# Refining a helical minibinder against a bacterial thioesterase

The starting design is a 71-residue minibinder that rests two helices against its target, a bacterial thioesterase. All structures here are computed, and each effect on binding is a model's assessment of the interface rather than a measurement.

Target sequence: MNLFIRLIAILIGSFFRPPLKPLDASVLTLRVWPTDLDINAHMNNGRFLTVMDLGRLDLIARTPLGRTVVRFRWQPIVASALIRYFRPLNPFQKYRLKSRVVGWDEKWFFVEQRFERGGELIAIGLVKGLFRGRNGNVPIADVLKAVGVTHPSPDLPPAVQRWREAEGSLEKTRRGESS

Starting design: MTKEEMIKRMQDAAPFLSQLAENAMEDAEEASKSDDDDDDDEKRKKYLTLAGLLTIATAIIKIAAKILENQ

Co-folded model of the target and the binder:
């Protein structure tokens, strides 16, 4: 319930904040609420992943992609996520969530999401995802067209490229184990 | 931001939020058709809640835009 309220607030706010270019970072200022805490009174590790959805919503809503997603009922799908924690977040602390698309391949978009407070890096997340429509996965080209991108993918940052390779190895292991 | 810009942003937001509310209602109906287990019932309740909140948000934005237009 609380997350729906945050989600709707971000969605409404997107109409009053500047549009984003396709590779611009979304920056959200958020606060740690009691419902975000674990038993150690720090922001729950799993809640970071849930809050990351808000950053990706802001990216979608503030580009032309938002209208296309709603019109054609494209569902954003997260296939995999990685998060590295550096420091905890304490009750009622404000932090910034910076989210940006760092590139894509033939199937997947890659999004980097950074949690920051007072110049310190709190956590870094990587997300691999796509959109699913009524007729299956939406091709990368259709998403790029909807957002107005005509250039090729930027080079993926080295950490993202290594993570992408690890994901490919996991897929091969799954197929090998099935046979 | 000027008054005229604010009104335009509200007018742009209202139909977008209304369409999202309609989409959520349709998702709730689809969950109802297959409510053979608790996961489908919880899914329906979440979509109905989202649809209700989006409907309220749409009404608020429309009223706010109307008030500003009349100043």
């Amino acid at each position: 319930m609380n997350l729906f309220i945050r989600l709707i607030a971000i969605l409404i706010g997107s109409f009053f904040r500047p549009p984003l270019k396709p590779l611009d970072a979304s920056v959200l200022t958020l606060r740690v609420w009691p419902t975000d805490l674990d038993i150690n009174a720090h922001m729950n590790n799993g809640r970071f992943l849930t809050v990351m959805d808000l950053g990706r919503l802001d990216l979608i809503a503030r580009t032309p992609l938002g209208r296309t997603v709603v019109r054609f009922r494209w569902q954003p799908i997260v296939a995999s996520a990685l998060i590295r924690y550096f420091r905890p977040l304490n009750p009622f602390q404000k932090y910034r969530l910076k989210s940006r698309v760092v590139g894509w391949d033939e199937k997947w978009f890659f999004v980097e999401q950074r949690f920051e407070r007072g110049g310190e890096l709190i956590a870094i997340g990587l997300v691999k995802g796509l959109f699913r429509g009524r007729n299956g996965n939406v091709p990368i080209a259709d998403v790029l067209k909807a957002v107005g991108v005509t250039h090729p993918s930027p080079d993926l940052p080295p950490a993202v490229q290594r993570w992408r390779e690890a994901e490919g190895s996991l897929e091969k292991t799954r197929r090998g184990e099935s046979s | 931001m000027t008054k005229e810009e604010m009104i335009k942003r509200m007018q742009d937001a209202a139909p977008f939020l209304s369409q999202l509310a309609e989409n959520a209602m349709e998702d709730a109906e689809e969950a109802s058709k297959s409510d053979d287990d608790d996961d489908d019932d919880e899914k329906r309740k979440k979509y109905l809640t989202l649809a209700g909140l989006l409907t309220i948000a749409t009404a608020i934005i429309k009223i706010a835009a109307k008030i500003l237009e009349n100043q």

Near the binder's N-terminus, M1, R9, M10 and A13 meet the target's F15 and F16. Helix 1 continues with binder F16, L17, Q19 and L20 over a largely nonpolar surface that includes target L11, I12 and V70. Binder N23 then hydrogen-bonds to the backbone of target V70, while E26 and D27 form salt bridges with target R73. From helix 2, binder K46, T49, L53 and L54 cover target M1, F4 and I8.

Each candidate carries replacements in the binder and is compared with the parent sequence, the best design up to that point.

## Contacts with target R73, I8 and F16

With D27V+L54I, predicted binding is reduced. Valine cannot keep the aspartate's salt bridge and only grazes target R73, while binder I54 rests on target I8 as the leucine did. The missing charge pair is a plausible cause, but the replacements are not tested separately.

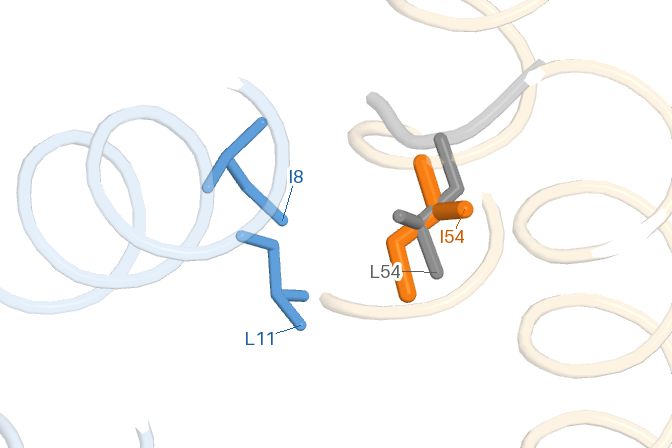
L54I near target I8 and L11, with the old side chain in gray, the new one in orange and target residues in blue. Dashes in these pictures mark polar contacts in a single prediction; a bond that most other predictions lack is treated as absent in the text.

M10K is expected to be a much weaker binder, and no reliable bound arrangement emerges. The parent's methionine lies against target F16. Lysine is similarly long and flexible, but its charged tip is probably costly to place in this nonpolar contact.

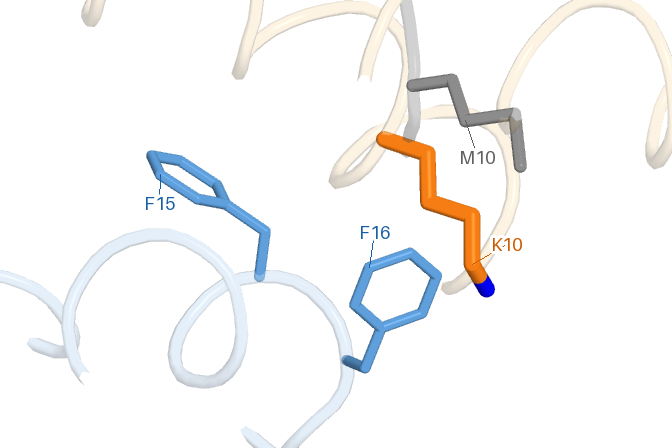
M10K beside target F15 and F16.

## Binder positions 23 and 27, beside target V70 and R73

Computed binding goes down with N23D+L50I. Binder D23 gains a salt bridge with target R73, and I50 sits more firmly on target F4. However, aspartate lacks asparagine's amide donor, and the hydrogen bond to the backbone of target V70 disappears. That loss may outweigh both gains.

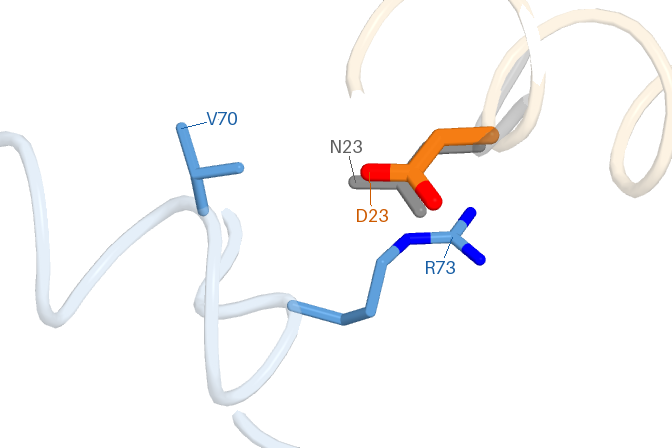
N23D with target V70 and R73.

N23K sharply reduces predicted binding, leaving the binder's placement uncertain. Lysine can donate hydrogen bonds, but it probably overshoots the target backbone that asparagine reaches, and it brings a positive charge close to target R73.

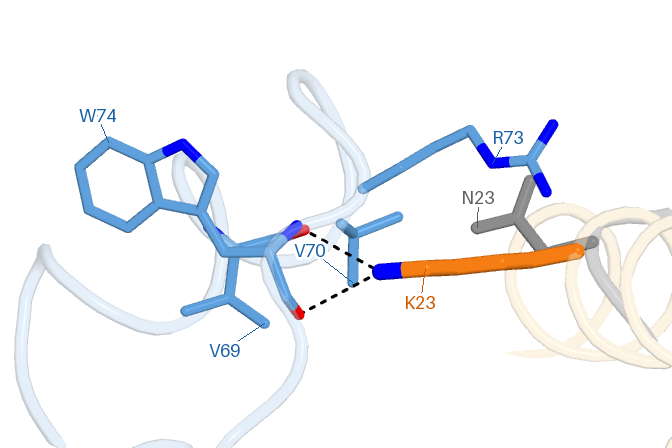
N23K among target V69, V70, R73 and W74.

The N23F+L53I candidate is expected to be a weaker binder. The new ring lies against target V70 and R73 but cannot make the backbone hydrogen bond. On helix 2, binder I53 keeps target I8 and loses F4. Either change could contribute, and the starting design remains the parent sequence.

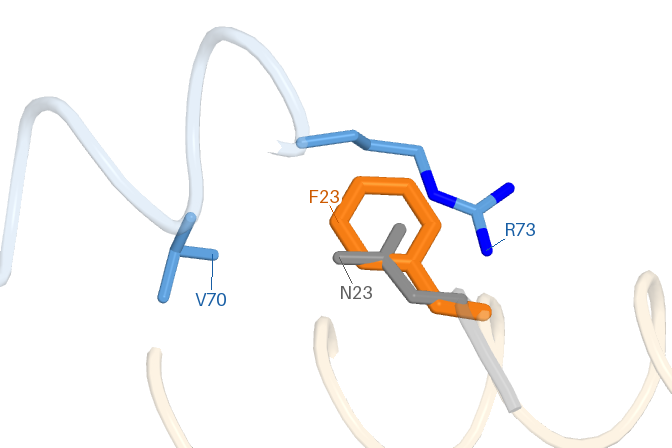
N23F next to target V70 and R73.

For D27W, predicted binding is greatly improved. The tryptophan gives up the salt bridge to target R73 and settles against target Q75. Elsewhere, binder Y47 gains a hydrogen bond to that glutamine, and L50 closes onto target F4. A broad indole ring seems to fill space that neither aspartate nor valine can, so a salt bridge need not be the best use of a position. D27W joins the parent sequence.

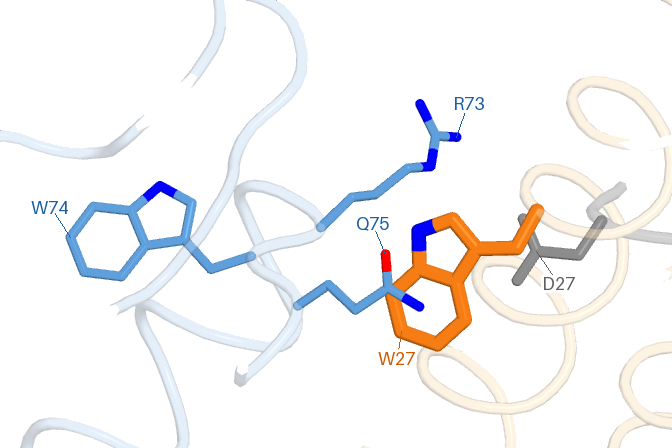
D27W alongside target R73, W74 and Q75.

## Along helix 1 and across to target I12

R9Q+E30D sends computed binding far down, and the complex can no longer be modelled with confidence. Binder R9 lies against target F15 and F16, whereas E30 has no persistent partner in this parent. Shortening the arginine is therefore the likelier cause, though the pair cannot establish it.

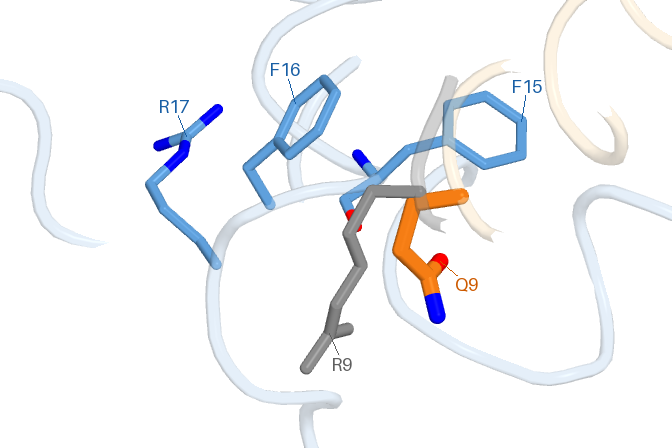
R9Q near target F15, F16 and R17.

E26F leaves predicted binding essentially unchanged. In this parent the glutamate leans on target R73 without a salt bridge, and phenylalanine makes the same kind of contact. The replacement is not kept.

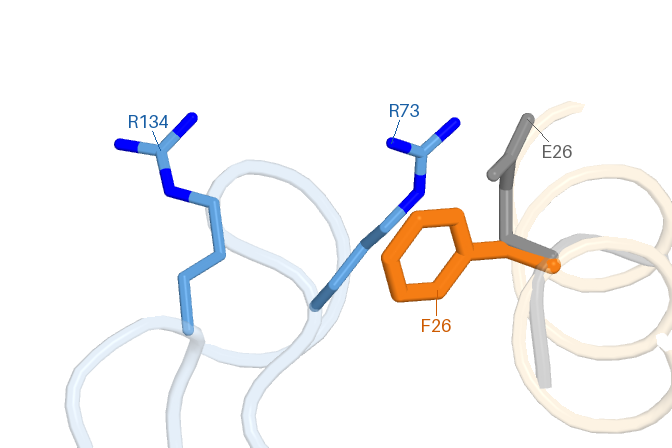
E26F with target R73 and R134.

With M6F+M10L, computed binding goes up. Binder M6 only brushes target F16, but the new phenylalanine sits against it, and L10 maintains the contact that M10 made. Farther along, binder E26 and E30 gain salt bridges with target R73, while N23 loses a hydrogen bond to it. Fuller hydrophobic coverage of target F16 is a reasonable explanation, although neither replacement can take the credit alone. Both enter the parent sequence.

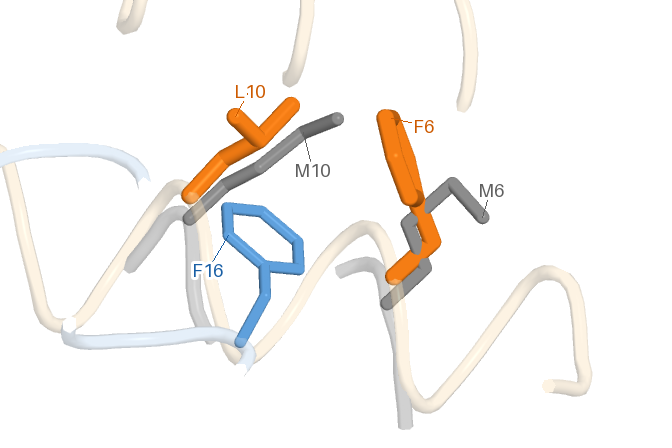
M10L and M6F beside target F16.

Predicted binding is about the same for E26F+I61L. Leucine at binder position 61 touches target I12 just as isoleucine does. The salt bridges from binder E26 and E30 to target R73 vanish, while N23 regains its hydrogen bond to that arginine. These charge pairs appear dispensable here, and the parent stands.

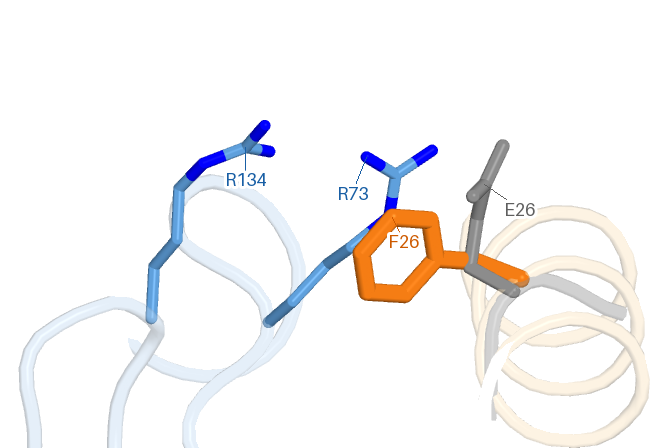
E26F near target R73 and R134.

N23S is expected to bind more weakly. Serine still touches target R73 but loses the hydrogen bond to the backbone of target V70, presumably because it is too short. A salt bridge to R73 also shifts from binder E30 to E22. Together with the aspartate, lysine and phenylalanine candidates, this suggests that asparagine has the length and donor group this site needs.

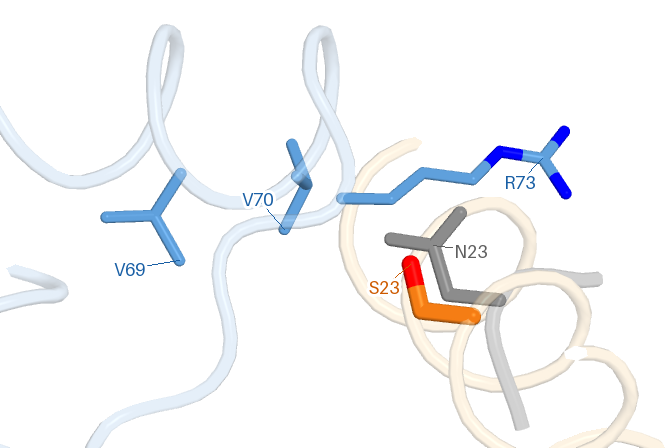
N23S with target V69, V70 and R73.

L10Y lowers computed binding. Tyrosine still contacts target F16, but binder E26 and E30 lose their salt bridges and I61 leaves target I12. The local contact alone does not explain the decline, though the larger, hydroxyl-bearing ring may nudge the binder out of position.

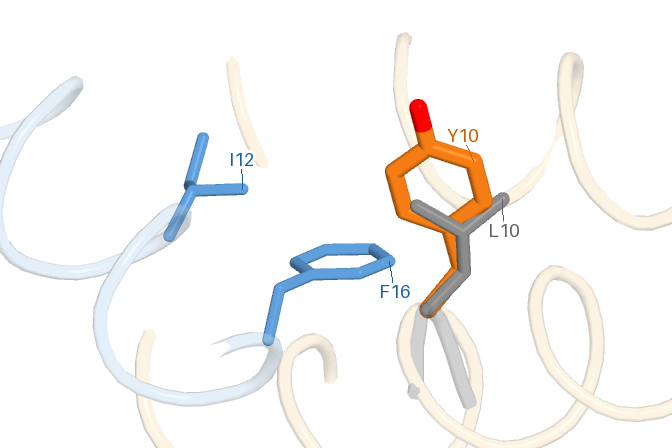
L10Y near target I12 and F16.

For R9Y+W27S, predicted binding is severely reduced, with no dependable model of the bound state. The candidate removes both the arginine lying on target F15 and F16 and the tryptophan that, in this parent, covers target R73 and Q75. Either loss could be damaging.

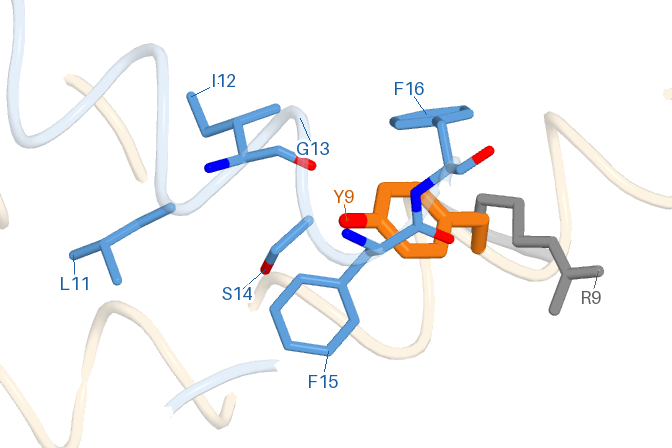
R9Y, with the variant laid onto the earlier design's pose, beside target L11, I12, G13, S14, F15 and F16.

## Helix 2 and the target's N-terminus

L50F makes no real difference to predicted binding. The leucine touches target F4, and the larger phenylalanine reaches target I8 as well. This patch seems to have room for the ring without rewarding the extra contact.

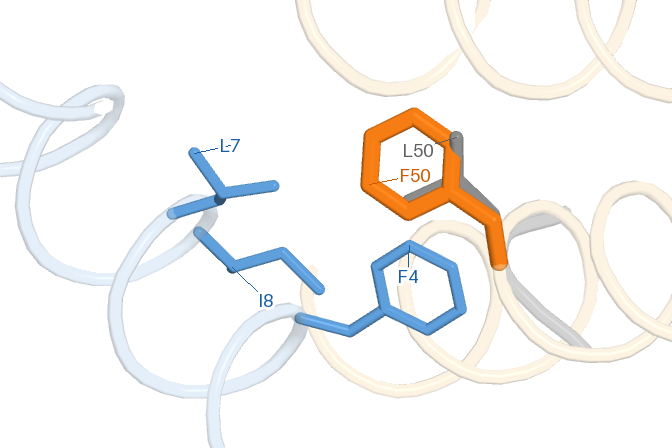
L50F with target F4, L7 and I8.

With T49E, computed binding holds steady. Glutamate stays on target F4 and trades threonine's contact with target M1 for a hydrogen bond to target N2. Near the end of the target chain, such a bond may offer little over bonding to water.

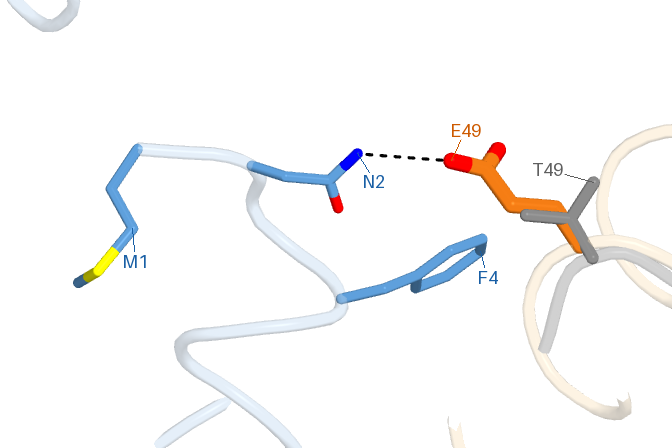
T49E beside target M1, N2 and F4.

Predicted binding is unchanged by L53M. Methionine preserves the contact with target F4 and extends to target I5, apparently one adequate nonpolar side chain standing in for another. None of these helix 2 replacements is carried forward.

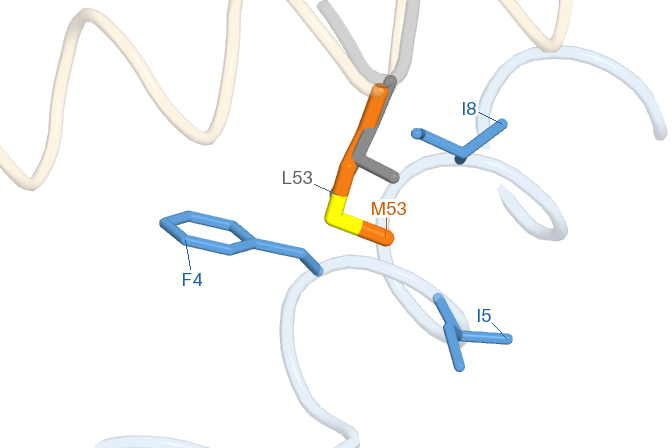
L53M near target F4, I5 and I8.

## Binder position 9 and target F15

R9M is expected to be a far weaker binder, and the model finds no convincing way to seat it. Methionine offers a long nonpolar chain for target F15 and F16, yet that is not enough. Since the glutamine and tyrosine candidates also fare badly, arginine's guanidinium group probably matters. It can stack on aromatic rings, and in the starting design R9 also hydrogen-bonds to the backbone of target F15.

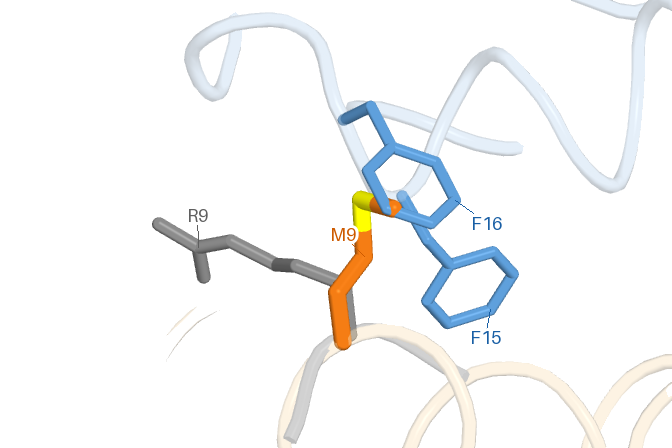
R9M, with the variant laid onto the earlier design's pose, next to target F15 and F16.

## What this target wants from a binder

The best design overall is M6F+M10L+D27W. Its interface is modelled with confidence, and its predicted binding is greatly improved over the start.

Final sequence: MTKEEFIKRLQDAAPFLSQLAENAMEWAEEASKSDDDDDDDEKRKKYLTLAGLLTIATAIIKIAAKILENQ

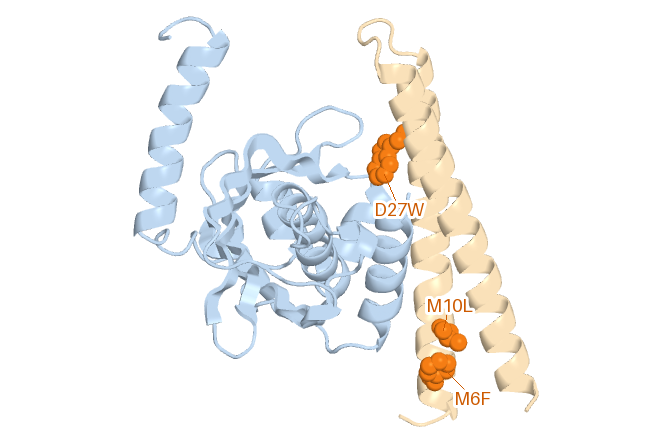
The whole final complex, with the target in pale blue, the binder in pale orange and side chains that differ from the start as orange spheres.

Around target F15 and F16, the predictions favor arginine at binder position 9 with hydrophobic neighbors, best seen as the F6 and L10 pair. Beside target V70, they favor asparagine at binder position 23 for its backbone hydrogen bond. Over target R73 and Q75, they favor a large tryptophan at binder position 27, accompanied by a hydrogen bond from Y47 to the glutamine.

Binder F16, L17, L20, L54 and I61 supply nonpolar packing against target I8, I12, F15 and V70, though none is varied alone. Binder positions 26, 49, 50 and 53 accept the single replacements tried with no predicted gain.

The predictions argue against replacing binder R9 or N23, putting lysine or tyrosine at position 10, or giving up the bulk of W27. They also give little reason to pursue more salt bridges to target R73, least of all at the cost of the hydrogen bond to the V70 backbone.